# Redesigning a nanobody against an IS200-like transposase domain

The target is a transposase IS200-like domain-containing protein from the PVC group of bacteria: MSRKPRIEYRGAVYHVMNRGDRGGKTCKDKLDYELFLSAMDEVCERTGWRLHAYVLLPNHFHWLLETPEANLVLGMKWFLGAYSQRFNARHGQRGHVFQGRYKAVVIESDSGAYFETVSTFPVLARA

The starting binder is a 126-residue nanobody: DVQLVESGGGLVQAGGSLRVSCAASGRIFSRYAIGWFRQAPGKEREFVAAILWSLGFTYYADSVKGRFTISRDSAKNTVYLQMNSLKPEDTAVYYCAASRGGVAIIGYADLGYNYWGQGTQVTVSS

Residues are numbered sequentially along each chain, without an antibody numbering scheme. The site combines a β-strand, including target A53 to L56, with neighboring helices and loops. The nanobody's CDR3 lies along that strand: V103, I105 and G107 form backbone hydrogen bonds to it, while Y108 and L111 reach the helix bearing target K30 and Y33. From CDR2, F57 and Y59 cover a patch running from target Y114 to V123.

All structures here are predicted, and every outcome is calculated from them rather than measured. Each mutant is built on, and compared with, the best design so far, called the incumbent.

## 1. L111W

L111W underperforms in silico. In the incumbent, this CDR3 leucine rests against target K30 and Y33. The mutant cannot be placed on the target with confidence, so its contacts are unknown. An indole may simply be too bulky beside the helix.

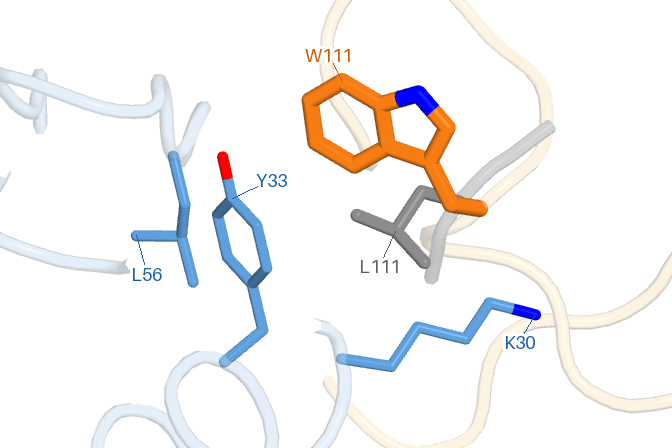
L111W near target K30, Y33 and L56, with the mutant laid onto the earlier pose; in the close-ups the old side chain is gray, the new one orange and target residues blue. Here and below, any dashes link polar atoms that lie close in one sampled model; the description keeps to bonds found in a majority of the models.

## 2. R100G

The calculation is indifferent to R100G. Neither arginine nor glycine makes a stable target contact from this CDR3 position, although the pose shifts and binder Y59 leaves target V123. At this stage the arginine appears dispensable, and the starting design remains the incumbent.

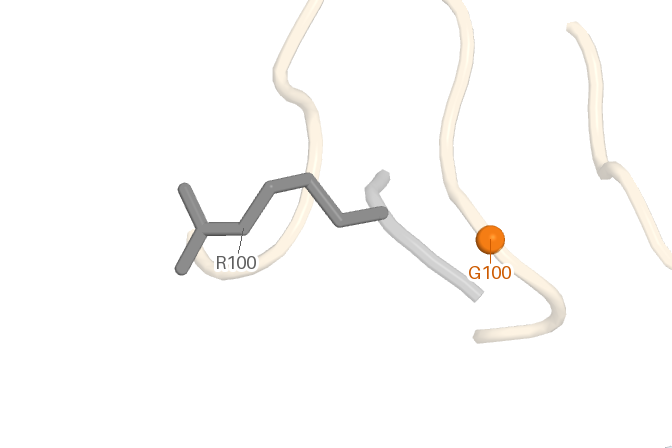
R100G, with no target residue close enough to draw.

## 3. Y108F

Y108F ranks about level with the incumbent. The CDR3 tyrosine lies against target Y33, and phenylalanine keeps the ring while dropping the hydroxyl. The mutant's pose is uncertain, however, so this is weak evidence that the hydroxyl is unneeded. The change is not kept.

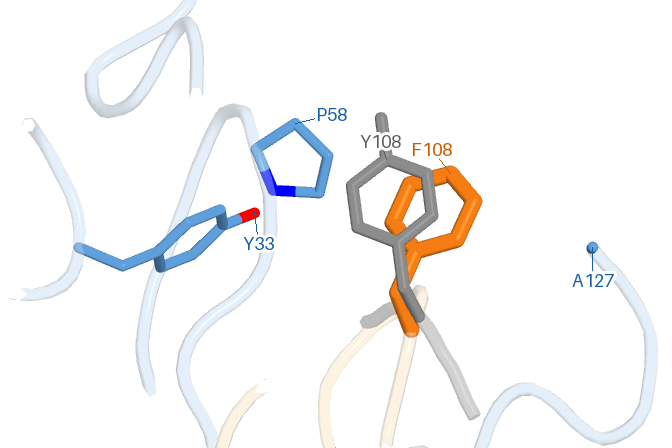
Y108F laid onto the earlier pose, with target Y33, P58 and A127.

## 4. L52G + T58Y

L52G + T58Y is favored by the calculation and becomes the incumbent. In CDR2, L52 only grazes target H52, and glycine makes no lasting contact. Y58 packs against target F115, which threonine merely brushes. Nearby, binder W53 gains contact with target R50 and H52, and binder L55 with target L64. Removing the leucine may let the loop settle, or the new aromatic contact may help; the pair does not separate these possibilities.

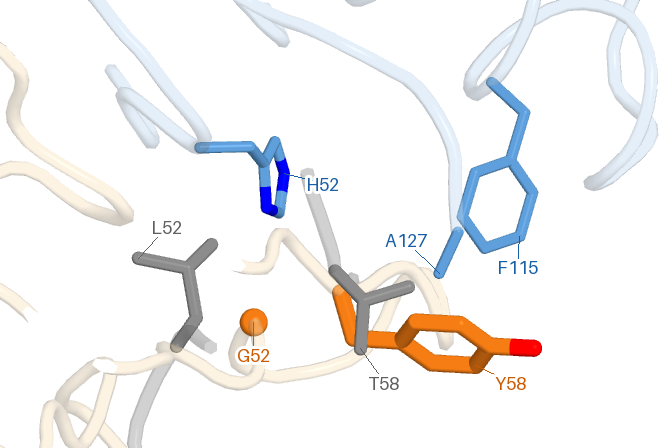
T58Y and L52G with target H52, F115 and A127.

## 5. R100Y + L111I

R100Y + L111I is expected to hurt. In the new incumbent, binder R100 forms a salt bridge with target D41, which tyrosine scarcely reaches. At binder position 111, isoleucine keeps target K30 but trades E34 for Y33 and L37. CDR2 contacts also rearrange. The lost charge pair is a plausible cause, though either change could contribute.

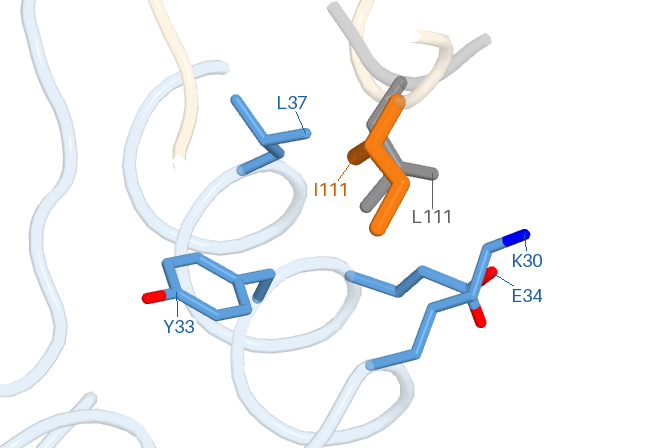
L111I with target K30, Y33, E34 and L37.

## 6. G101W

G101W outperforms the incumbent in silico and replaces it. The CDR3 glycine only skims target L51 to Y54. Tryptophan reaches M40, D41 and C44 on the target's helix side as well as L51 and Y54 on the strand. Its broad ring probably fills a largely nonpolar space between the two that glycine leaves empty.

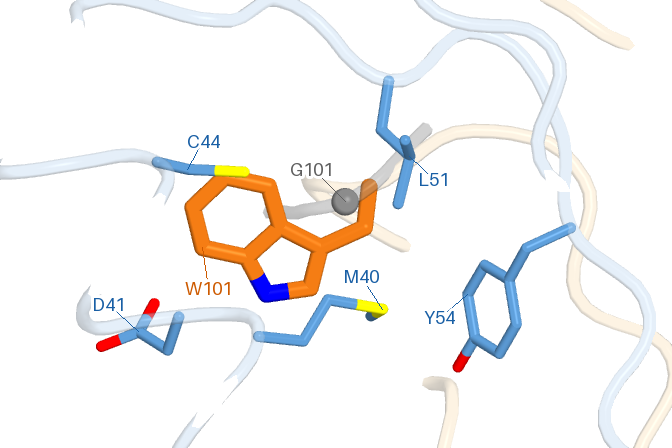
G101W with target M40, D41, C44, L51 and Y54.

## 7. R100S

R100S ranks lower. Serine, short and uncharged, loses the salt bridge to target D41 and finds no other partner. This is consistent with the harmless R100G, which was made before the bridge appeared. The arginine's value seems to depend on whether the pose brings it within reach of the acid.

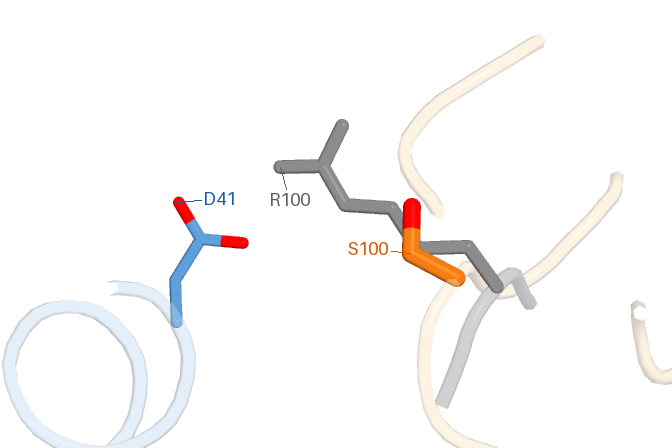
R100S with target D41.

## 8. W101G + Y108N

The calculation strongly disfavors W101G + Y108N. Glycine gives up the tryptophan's packing and retains only glancing contact with target L51 and H52. Asparagine loses the tyrosine's hold on target K30 and Y33. A new salt bridge from binder R100 to target E45 does not compensate. Undoing G101W accounts for some of the loss, and its size suggests that the ring at 108 matters too.

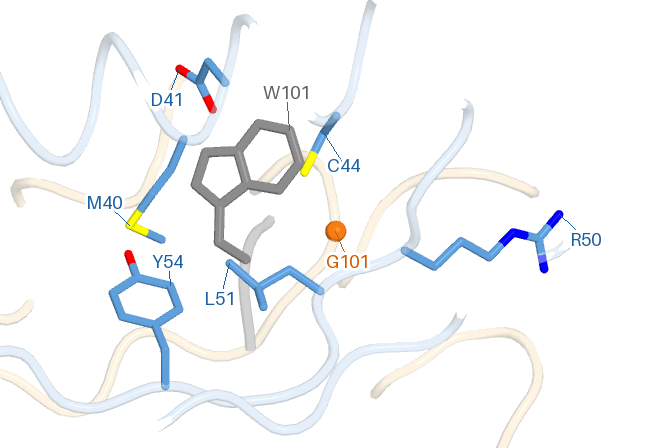
W101G with target M40, D41, C44, R50, L51 and Y54.

## 9. V103I

V103I is computed to be highly favorable and is carried forward. Both CDR3 residues pack against target A53 and hydrogen-bond through their backbone to target H52 and Y54. Elsewhere, binder D110 gains a salt bridge to target K30, while binder F57 leaves A53. Isoleucine keeps the β-branching that suits a strand, and its extra carbon may improve the fit, but the unchanged local contacts do not explain so large a gain.

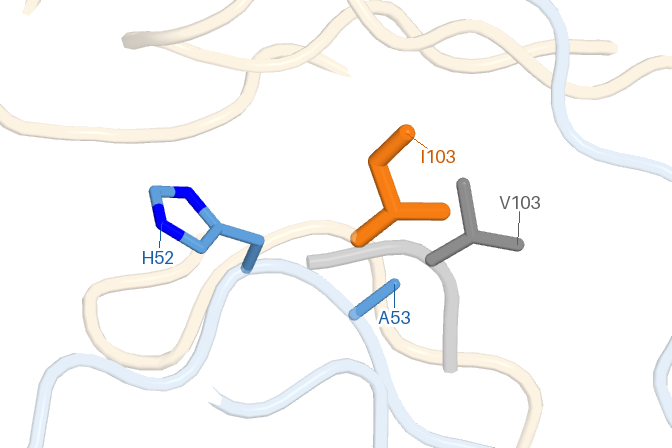
V103I with target H52 and A53.

## 10. L55F + A104N

L55F + A104N ranks far below the incumbent. In CDR2, phenylalanine keeps the leucine's contact with target H52 and adds Y114. In CDR3, asparagine keeps the alanine's contact with target Y54 and adds a hydrogen bond to it. Despite these and other gains, binder I105 loses its packing on target V55 and its backbone bond to L56, and binder I106 leaves target Y33. One or both larger side chains may pry this end of the pairing open.

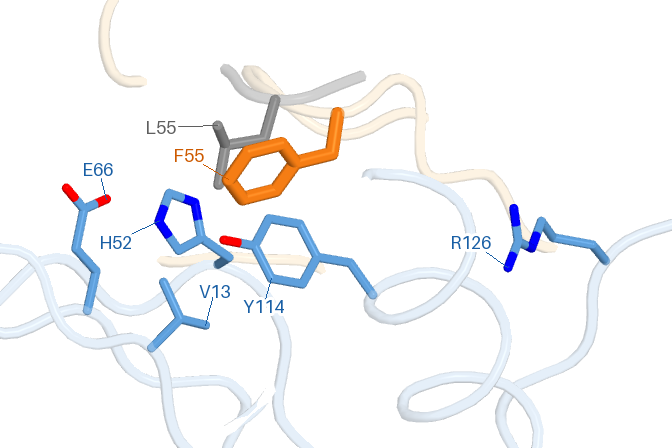
L55F with target V13, H52, E66, Y114 and R126.

## 11. G52S

G52S is computed to be neutral and is not kept. Neither residue contacts the target consistently. Binder I106 gains target L37, while binder W101 loses target M40. This CDR2 position evidently has room for a small side chain.

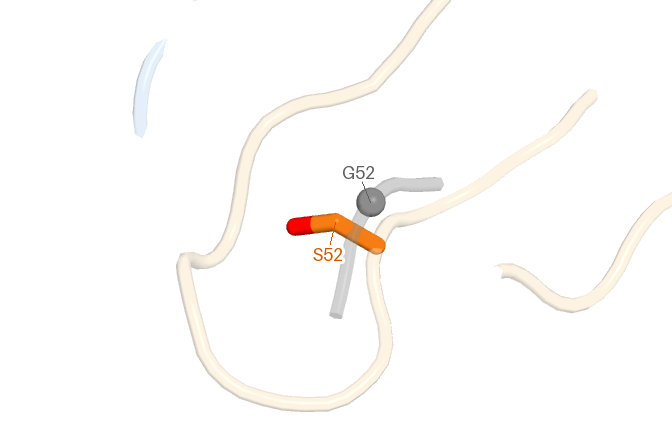
G52S, with no target residue near enough to show.

## 12. D110P

D110P is disfavored by the calculation. Proline removes the CDR3 salt bridge to target K30 and makes no stable contact of its own. Binder W53 gains a hydrogen bond to the backbone of target L51, and binder L111 reaches target L37, but these fall short. The lost charge is a likely cause, although proline also restricts the backbone.

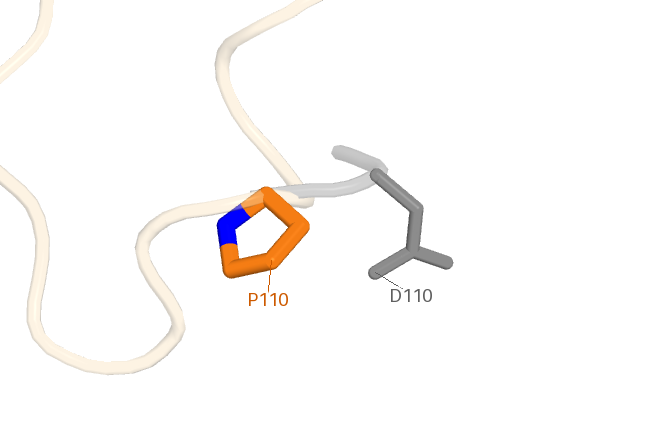
D110P, with the old binder laid onto the new pose and no target residue close enough to draw.

## 13. I28T + Y58T

I28T + Y58T underperforms in silico. Position 28, in CDR1, has no persistent target contact with either residue. Binder Y58 no longer has one either, and threonine just brushes target F115. The contacts do not explain the decline.

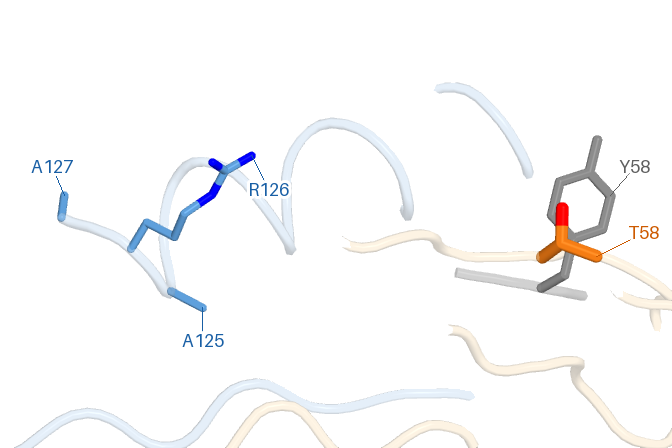
Y58T with target A125, R126 and A127.

## 14. I105L

I105L leaves the ranking essentially unchanged, and the incumbent stays. Leucine preserves both the backbone bonds to target Y54 and L56 and the packing against V55. Either aliphatic shape appears to suit this CDR3 position.

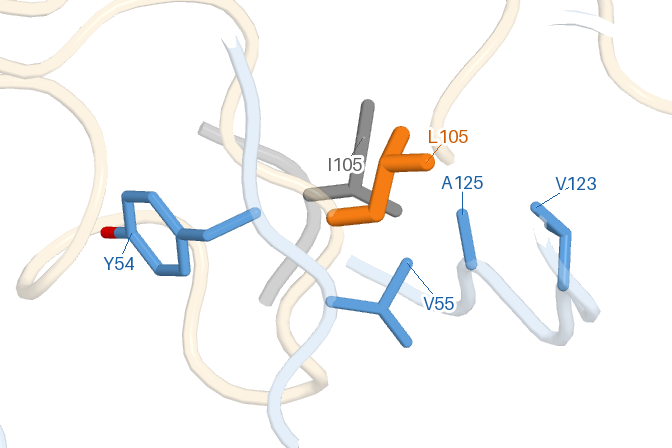
I105L with target Y54, V55, V123 and A125.

## 15. I105E

I105E is computed to be unfavorable. Glutamate retains the same backbone bonds and still touches target V55. Since leucine is tolerated, the likely cost is chemical: a carboxylate beside nonpolar surface gives up water without gaining a charged partner.

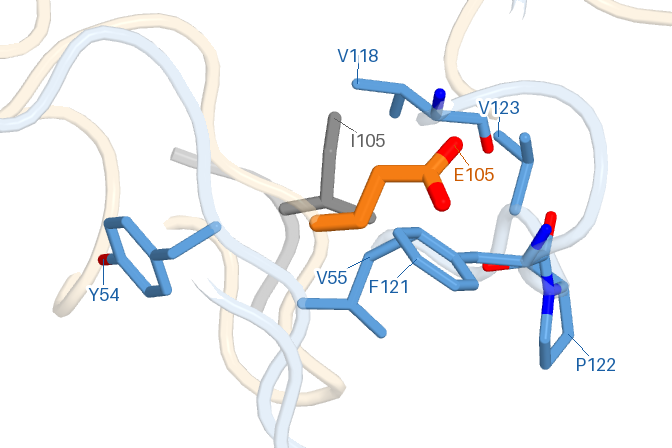
I105E with target Y54, V55, V118, F121, P122 and V123.

## 16. G112Y

G112Y is expected to hurt substantially. The CDR3 glycine sits at the fringe of target Y54, whereas tyrosine presses against L37, Y54 and L56. The pose shifts. Binder I105 moves from target V55 to F121 and loses its backbone bond to L56, while binder I106 moves from target Y33 to V55. Unlike the ring at 101, this one seems to displace the loop, damaging the same contacts as mutant 10.

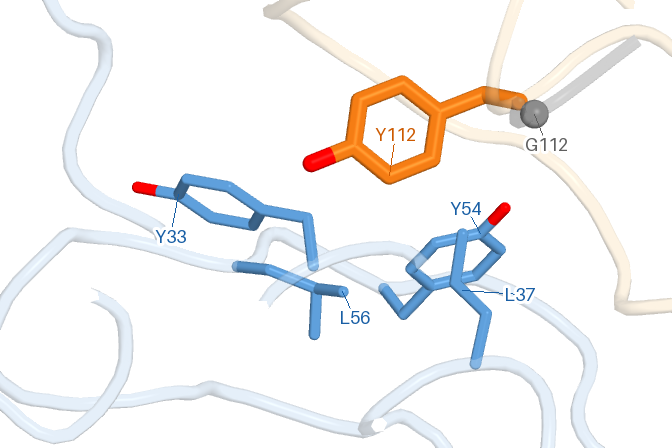
G112Y with target Y33, L37, Y54 and L56.

## 17. G52S + Y58T

G52S + Y58T performs about as well as the incumbent in silico and is not adopted. Serine makes no lasting target contact, and threonine replaces a disengaged tyrosine with a light touch on target F115. The pose shifts, bringing binder F57 to target A53 and binder Y59 to target V118. Y58 thus looks dispensable here, so the decline in mutant 13 cannot be assigned to its removal alone.

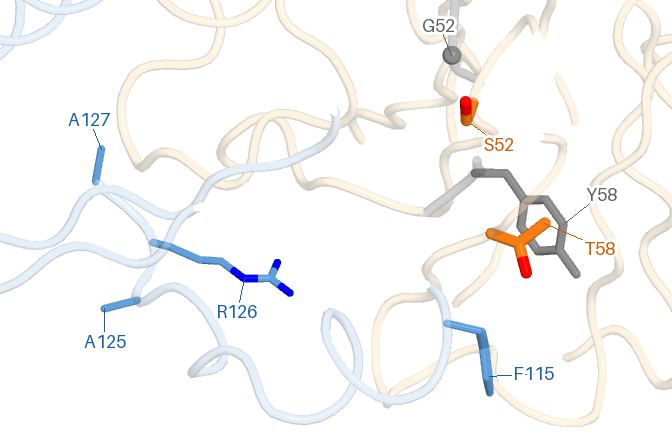
Y58T and G52S with target F115, A125, R126 and A127.

## 18. I103D

I103D ranks far lower. Isoleucine covers target A53 while its backbone pairs with H52 and Y54; with aspartate, no reliable pose emerges. Aspartate is charged and a poor strand former, so it probably suits neither role.

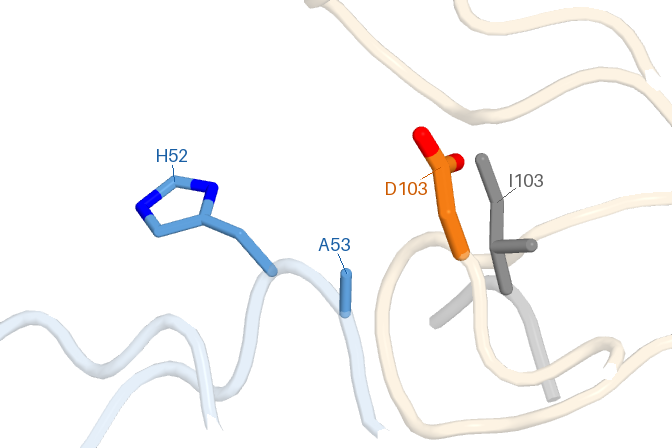
I103D with target H52 and A53.

## The final design

The best design is mutant 9, which carries L52G + T58Y + G101W + V103I: DVQLVESGGGLVQAGGSLRVSCAASGRIFSRYAIGWFRQAPGKEREFVAAIGWSLGFYYYADSVKGRFTISRDSAKNTVYLQMNSLKPEDTAVYYCAASRWGIAIIGYADLGYNYWGQGTQVTVSS

It ranks far above the start, and its interface is predicted with confidence.

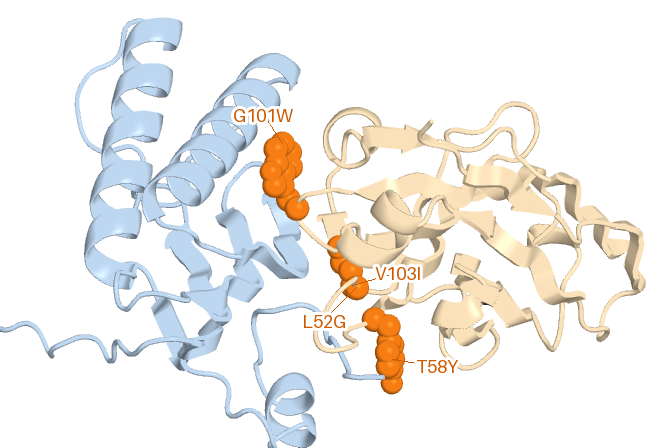
The final complex, with the target pale blue, the binder pale orange and side chains that differ from the start as orange spheres.

## What the target wants

The predictions favor a CDR3 that pairs with the target strand, with binder positions 103 and 105 making backbone bonds along target H52 to L56. Both positions prefer aliphatic side chains: isoleucine over valine at 103, and isoleucine or leucine at 105. Acidic residues are disfavored at both. Tryptophan at binder 101 bridges strand and helix, packing against target L37, M40, D41, L51 and Y54 and hydrogen-bonding to D41.

Along the helix, the predictions favor retaining binder I106, Y108 and L111 around target Y33, and binder D110 opposite target K30. Binder R100 appears useful when it reaches target D41, although that bridge is not a stable feature of the final model. In CDR2, L55 and F57 cover target H52, and Y59 covers target P122 to L124. A small residue suits binder 52, while the evidence at 58 is mixed.

Bulk is disfavored at binder 111 and 112, as is the combined enlargement of 55 and 104. Added contacts are not expected to improve binding when they cost the strand pairing.